# Designing a minibinder for an acyl carrier protein

The target is an acyl carrier protein from Paenibacillaceae.

Target sequence: MIIFEKFKEIFETDIVMVEVGTISNDTVLMDLENWDSMANISLNACLDENYGFTMSANELMSLRVYGDIVEIISKRCSV

Starting binder: SDDIEELIAEFIEELKRASPGGKDPFDDVDDPEEQLEALKTVLEPVEEEMESSTDPQRIRELRKFLKVVAFLIRLVERHLQQ

The two are predicted to dock like this:
Amino acid sequence: MIIFEKFKEIFETDIVMVEVGTISNDTVLMDLENWDSMANISLNACLDENYGFTMSANELMSLRVYGDIVEIISKRCSV
Amino acid sequence: SDDIEELIAEFIEELKRASPGGKDPFDDVDDPEEQLEALKTVLEPVEEEMESSTDPQRIRELRKFLKVVAFLIRLVERHLQQ
């Protein structure tokens, strides 16, 4: 099972560049100042490196809250 | 492959903003092999700026940028192997 606490720290630090501990599963991504096209690319870079998959443009556009990312990782990595 | 092309286009726009007075490594580069070489040539100047910078915010931006460049290199390499 993948450790999501470490992924969350990477997301906070590298992808959206906020303080560690700021993000929860209910955090609305569009409210984050740095949730932009570069963040979408950075998310896929992280997913590819750590989990071996990436999200399509349609999947990225479907994300509303941080928990949506966790759910997708859980579904794809548990298979 | 449409996802790869879209990502590269977005990245190229970000690179153009980061290269204000120097060469644009992506100017007239449409071929994936040429794009790969352009991506690789961006790494050293960015690493040099990151090592010389004293601004923690700039360092974080450059680190994120380097991870994106490395990812795009992997994507283009995989595309060329198909």

All structures and binding outcomes here come from computation, not from measurement.

## Helix 1 and the charges on helix 3

Mutant 1. How does predicted affinity respond to Asp3Glu/Leu7Glu in the binder?

Prediction: It holds about steady, and the starting design remains the running best. Binder position 3 makes no lasting target contact either way. On helix 1, Leu7 only grazes target Ile41, whereas Glu7 hydrogen-bonds to target Asn44, and binder Glu14 now rests against target Ser37. These new contacts bring no clear benefit.

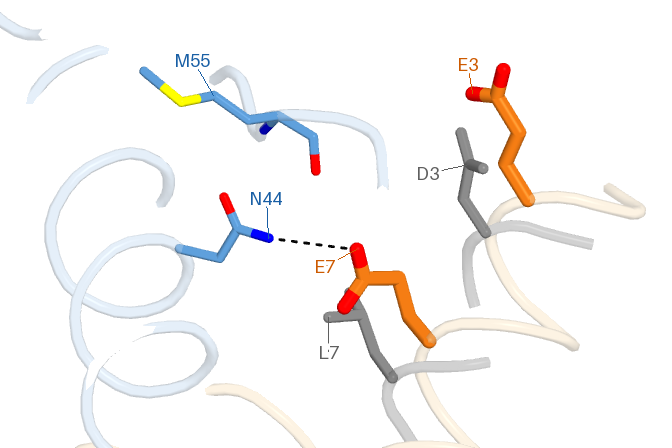
Asp3Glu/Leu7Glu near target Asn44 and Met55, with the old binder laid onto the new pose, old side chains in gray, new ones in orange and target residues in blue. Here and below, any dashes link polar atoms that lie close in one sampled model; only those that persist from model to model count as bonds in the text.

Mutant 2. Does Lys67His/Arg74Lys make this a better binder?

Prediction: No, a worse one, so the pair is dropped. On helix 3, Lys67 and Arg74 form salt bridges with target Asp14 and Asp48, respectively. The mutant cannot be placed on the target with confidence, so its contacts cannot tell us which change matters.

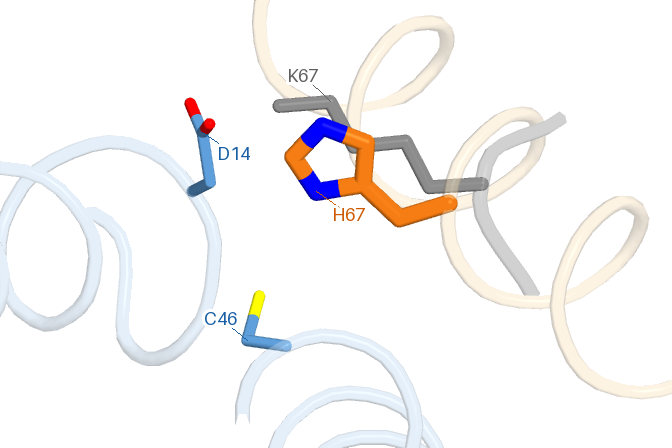
Lys67His with target Asp14 and Cys46.

Mutant 3. Is binding better after Glu10Gln/Arg74Glu, or not?

Prediction: It is worse, and neither change is kept. Gln10 on helix 1 brushes target Ser37 and Ile41, much as Glu10 brushes Ile41. Glu74 replaces the salt bridge to target Asp48 with two negative charges close together, and binder Lys67 loses its bridge to target Asp14. Repulsion is a plausible cause, though the two changes are not tested separately.

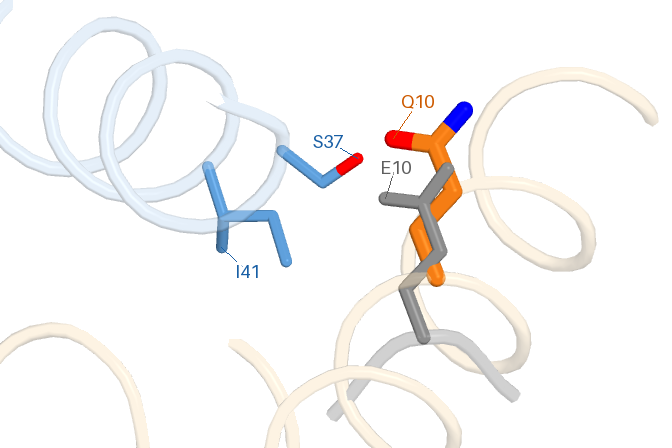
Glu10Gln with target Ser37 and Ile41.

## The middle of helix 3

Mutant 4. How does Leu43Glu/Lys64Arg fare against the target, compared with the running best?

Prediction: It fares better and becomes the running best. Position 43, on binder helix 2, has no steady target contact before or after. Lys64 hydrogen-bonds to the backbone of target Ile15 and lies against target Met38 and Ser42. Arg64 keeps all this, packs against Ile15 and adds a salt bridge to target Asp36, while binder Glu14 loses touch with Met38.

Arginine's broad, charged tip can engage several oxygen atoms at once, which may suit this site. The gain, however, belongs to the pair.

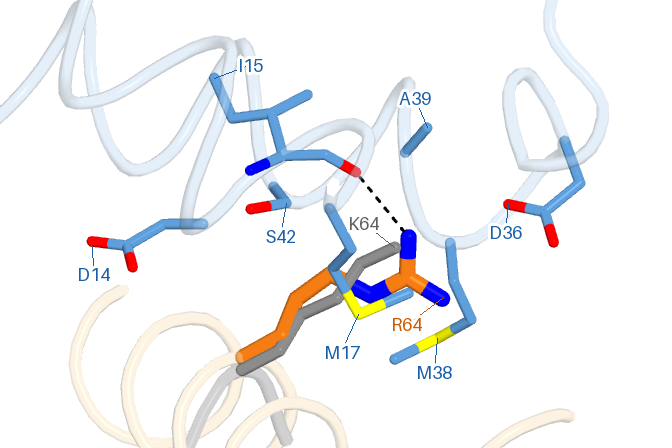
Lys64Arg among target Asp14, Ile15, Met17, Asp36, Met38, Ala39 and Ser42.

Mutant 5. In which direction does Lys67Leu shift affinity?

Prediction: Upward, and Leu67 joins the running best. Lysine's salt bridge to target Asp14 gives way to leucine packing against target Asp14, Ser42, Ala45 and Cys46. Binder Arg64 also gains a hydrogen bond to the backbone of target Asn34. Despite the nearby aspartate, this patch seems to suit a compact, uncharged side chain better than lysine.

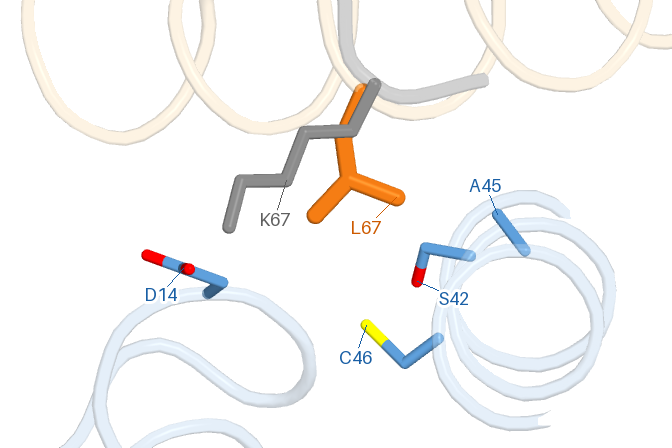
Lys67Leu with target Asp14, Ser42, Ala45 and Cys46.

Mutant 6. What happens to predicted affinity with Arg64His?

Prediction: It falls sharply, so Arg64 stays. His64 touches target Met17, Met38 and Ser42 and hydrogen-bonds to Ser42. Gone are the salt bridge to target Asp36 and the backbone hydrogen bonds to target Ile15 and Asn34, and binder Arg60 leaves Met17. Histidine, shorter and mostly neutral, probably lacks the reach and charge to hold that network.

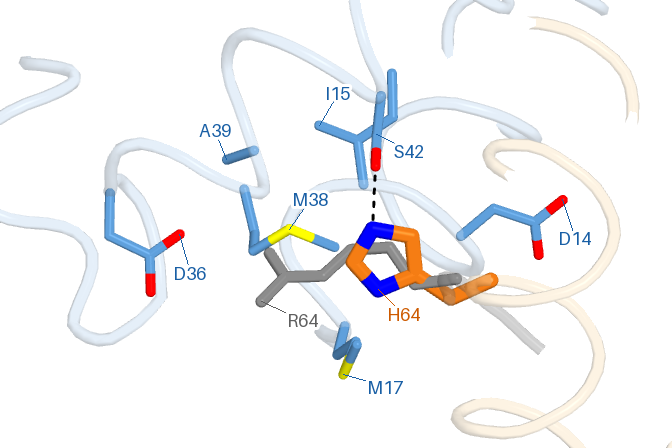
Arg64His among target Asp14, Ile15, Met17, Asp36, Met38, Ala39 and Ser42.

Mutant 7. Does Val68Lys improve the binder?

Prediction: No, it makes it much worse, and Val68 is retained. Valine nestles against target Met38, Ile41 and Ser42. With lysine the binder shifts, and Lys68 meets target Met17 and Met38 and forms a salt bridge with target Asp36. Binder Arg64 loses its hold on target Ile15, and binder Arg60 loses Met17. A long, charged side chain apparently does not fit valine's largely nonpolar seat, and the new bridge does not compensate.

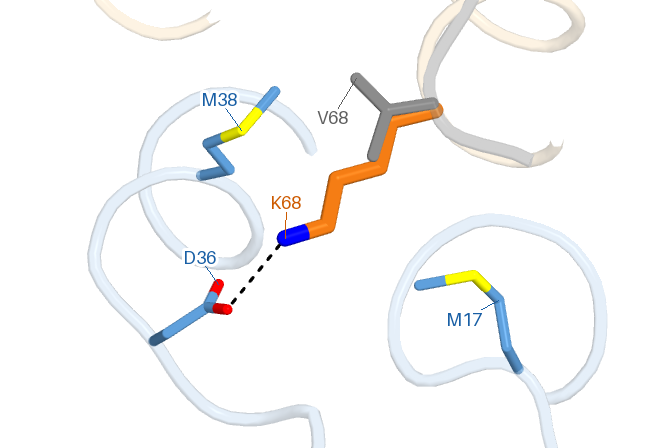
Val68Lys with target Met17, Asp36 and Met38, the old binder laid onto the new pose.

## Helix 1 beside target Ile41

Mutant 8. After Phe11Tyr/Glu14Thr, is binding better or not?

Prediction: Far better, and both changes enter the running best. Tyr11 keeps phenylalanine's contact with target Ile41, and its added hydroxyl allows a hydrogen bond to target Asn44. Glu14 hydrogen-bonds to target Ser37 and touches Ile41, while the smaller Thr14 packs against target Ser37, Met38 and Ile41. The extra bond and the removal of a charge beside nonpolar residues may both help, but their shares are unknown.

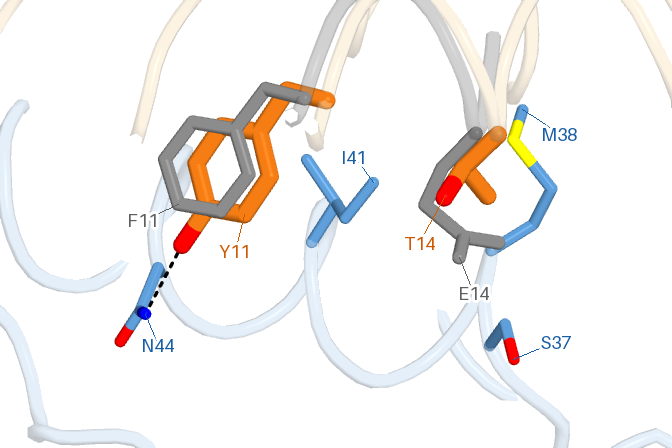
Phe11Tyr/Glu14Thr with target Ser37, Met38, Ile41 and Asn44.

Mutant 9. How does Tyr11Ile compare with the running best?

Prediction: It fares worse, so Tyr11 stays. Isoleucine still meets target Ile41 but cannot hydrogen-bond to target Asn44, and binder Phe65 loses contact with target Met38. Nonpolar contact with Ile41 seems insufficient to match tyrosine, although the ring and the hydroxyl are lost together here.

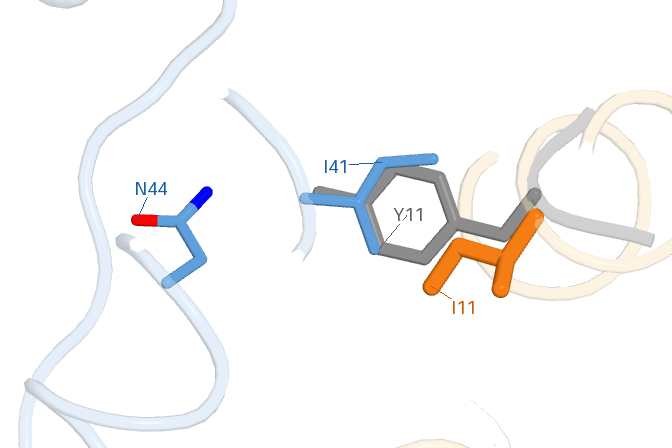
Tyr11Ile with target Ile41 and Asn44.

## Along helix 3 and its neighbors

Mutant 10. Which way does Glu44Val/Arg60Lys move affinity?

Prediction: Neither way to any clear degree, so the running best stands. Binder position 44, on helix 2, makes no steady target contact in either form. Lys60, early in helix 3, leans on target Met17 as arginine does, presumably because both offer a similar hydrocarbon stalk.

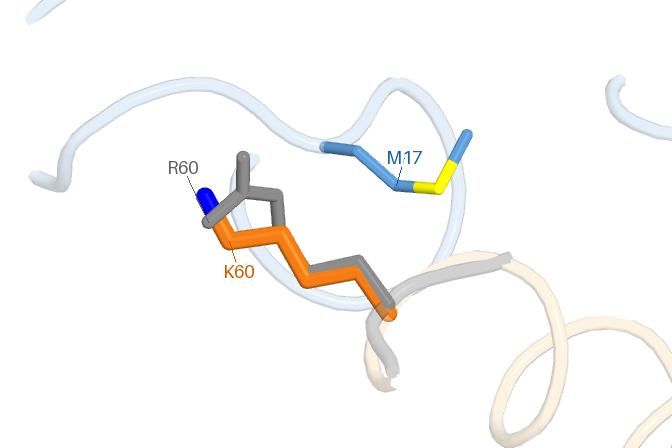
Arg60Lys with target Met17.

Mutant 11. What is the effect of Leu67Thr/Phe71Arg on predicted affinity?

Prediction: It drops steeply, and the pair is discarded. Phe71 covers target Ile41, Asn44, Ala45, Asp48 and Thr54. In a shifted pose, Arg71 instead forms salt bridges with target Asp14 and Glu49 and touches target Ser42, while Thr67 keeps none of leucine's contacts.

Helix 1 picks up some new packing, but binder Thr14 loses target Met38, and binder Arg60 and Glu61 lose target Met17. Removing the broad ring may unseat the binder, though this mutant alone cannot separate the two changes.

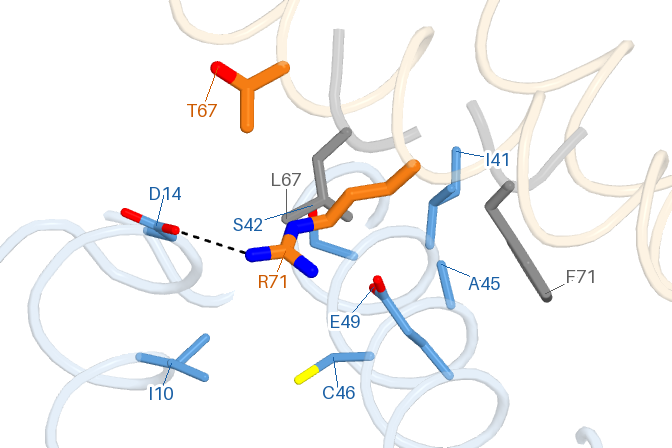
Leu67Thr/Phe71Arg with target Ile10, Asp14, Ile41, Ser42, Ala45, Cys46 and Glu49.

Mutant 12. Does Asp2Arg/Arg60Lys give a better binder?

Prediction: No, it is much the same, and the changes are not adopted. Position 2, in the binder's opening loop, has no steady target contact with either charge. Lys60 again preserves the contact with target Met17, so the interface has little reason to respond.

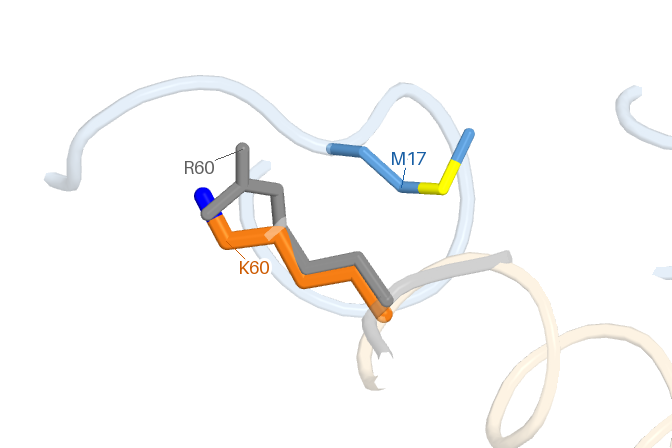
Arg60Lys beside target Met17.

Mutant 13. Is binding improved by Thr14Met/Arg64Tyr, or not?

Prediction: It is far worse, and both changes are dropped. Binder Met14 keeps target Ser37 and Ile41 but loses target Met38. Tyr64 packs against target Asp14, Met38 and Ser42 and hydrogen-bonds to Ser42, giving up arginine's bonds to target Ile15, Asn34 and Asp36. Binder Leu15 and Phe65 also leave Met38, and binder Glu61 leaves target Met17. The resemblance to Arg64His points toward position 64, but Met14 may contribute.

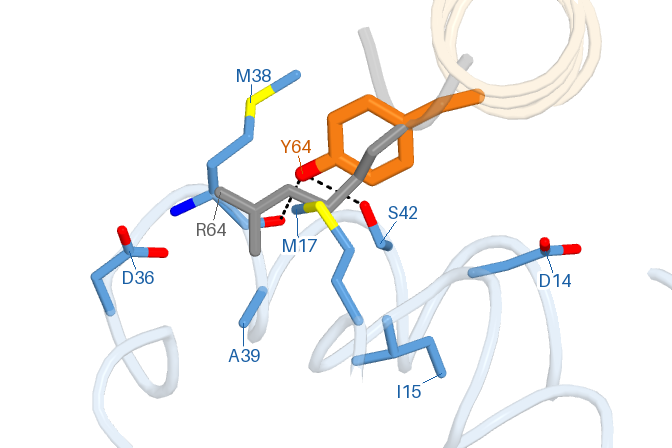
Arg64Tyr among target Asp14, Ile15, Met17, Asp36, Met38, Ala39 and Ser42.

Mutant 14. How does Arg60Val/Glu61Asp fare next to the running best?

Prediction: About equally, so nothing is carried forward. Val60 still packs against target Met17, suggesting that this contact needs no positive charge. The shorter Asp61 only skims Met17, where Glu61 rests against it, and binder Phe65 loses target Met38. Neither loss has an evident cost.

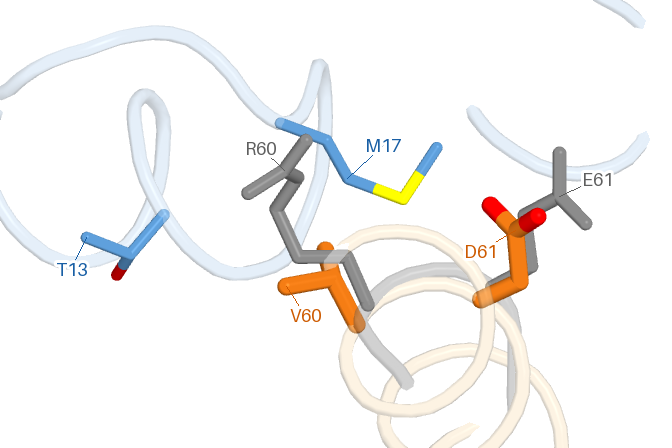
Arg60Val/Glu61Asp with target Thr13 and Met17.

## Facing the target helix from Ser37 to Glu49

Mutant 15. In which direction does Thr14Val/Arg63Lys take affinity?

Prediction: It stays about level, and the running best is unchanged. Valine resembles threonine in shape and packs against the same target residues, Ser37, Met38 and Ile41, so the hydroxyl appears dispensable. On helix 3, Lys63 preserves arginine's salt bridge to target Asp14, although binder Leu67 no longer touches that aspartate.

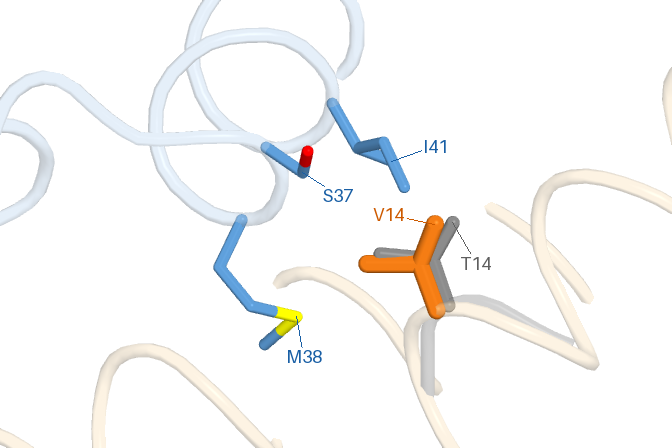
Thr14Val with target Ser37, Met38 and Ile41.

Mutant 16. How does predicted affinity change with Leu67Thr alone?

Prediction: It holds roughly steady, and Leu67 is kept. Threonine only brushes target Ser42 and Ala45, giving up most of leucine's packing, and binder Arg64 loses contact with target Met17. The earlier gain from Lys67Leu may therefore owe more to removing lysine than to adding packing. This result also implicates Phe71Arg in mutant 11's large drop, either alone or in combination with Thr67.

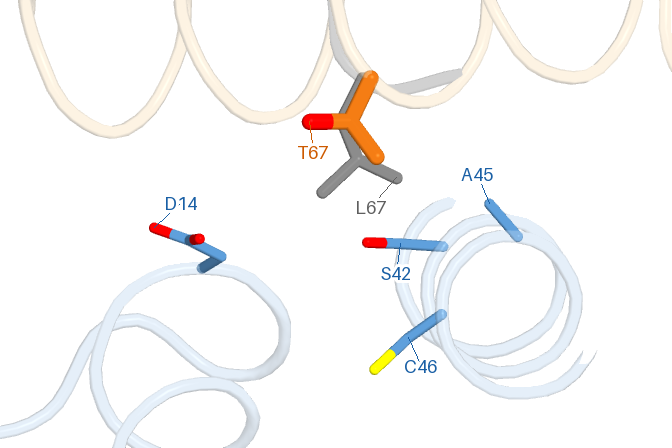
Leu67Thr with target Asp14, Ser42, Ala45 and Cys46.

Mutant 17. Does Phe71Ser/Arg74Asn make the binder better?

Prediction: No, far worse, and the pair is set aside. Of the patch that phenylalanine covers, little Ser71 reaches only target Ala45. Asn74 loses arginine's salt bridge to target Asp48 and its hydrogen bond to the backbone of Ala45. Binder Leu67 also comes away from target Ser42, Ala45 and Cys46. Shortening both side chains probably loosens this end of helix 3, though neither change can be singled out.

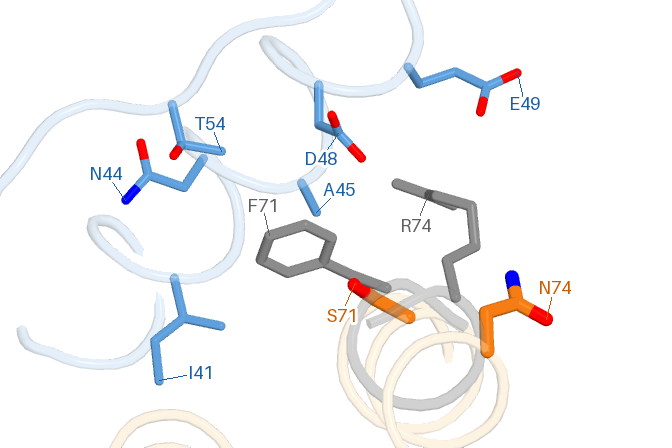
Phe71Ser/Arg74Asn with target Ile41, Asn44, Ala45, Asp48, Glu49 and Thr54.

## What this target wants from a binder

The overall best is mutant 8, which carries Phe11Tyr/Glu14Thr/Leu43Glu/Lys64Arg/Lys67Leu. It is predicted to bind far better than the starting design, with a confidently modelled interface.

Final binder: SDDIEELIAEYIETLKRASPGGKDPFDDVDDPEEQLEALKTVEEPVEEEMESSTDPQRIRELRRFLLVVAFLIRLVERHLQQ

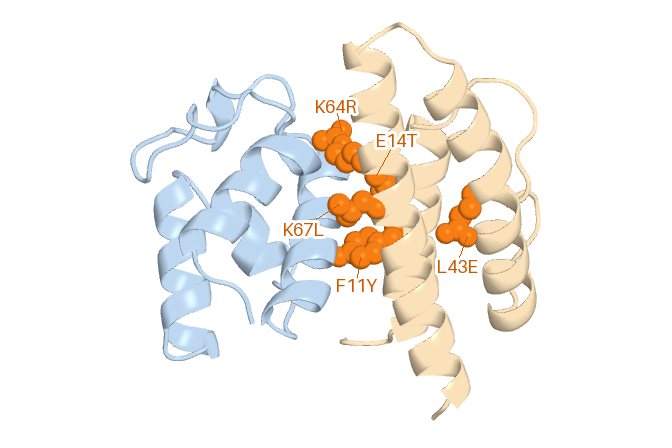
The whole final complex, with the target in pale blue, the binder in pale orange and side chains that differ from the start as orange spheres.

The predictions favor nonpolar packing over target Met38, Ile41 and Ala45, supplied by binder helices 1 and 3. On helix 3, that means compact Val68 and aromatic Phe71, with uncharged leucine or threonine at 67. On helix 1, they favor Tyr11, which also hydrogen-bonds to target Asn44, and small, neutral threonine or valine at 14.

Around this core, they favor positive side chains facing the target's aspartates. Binder Arg64 reaches target Asp36 and the nearby loop backbone, and Arg74 pairs with target Asp48, although position 74 is only changed alongside others. Binder Arg78 also meets Asp48 but is untested. Binder positions 60, 61 and 63 tolerate the substitutions tried.

The predictions argue against lysine at 67 or 68, a ring in place of Arg64, a negative charge facing target Asp48, and the loss of the aromatic side chain at 11 or 71. Extra salt bridges are not expected to make up for disrupting the packed core.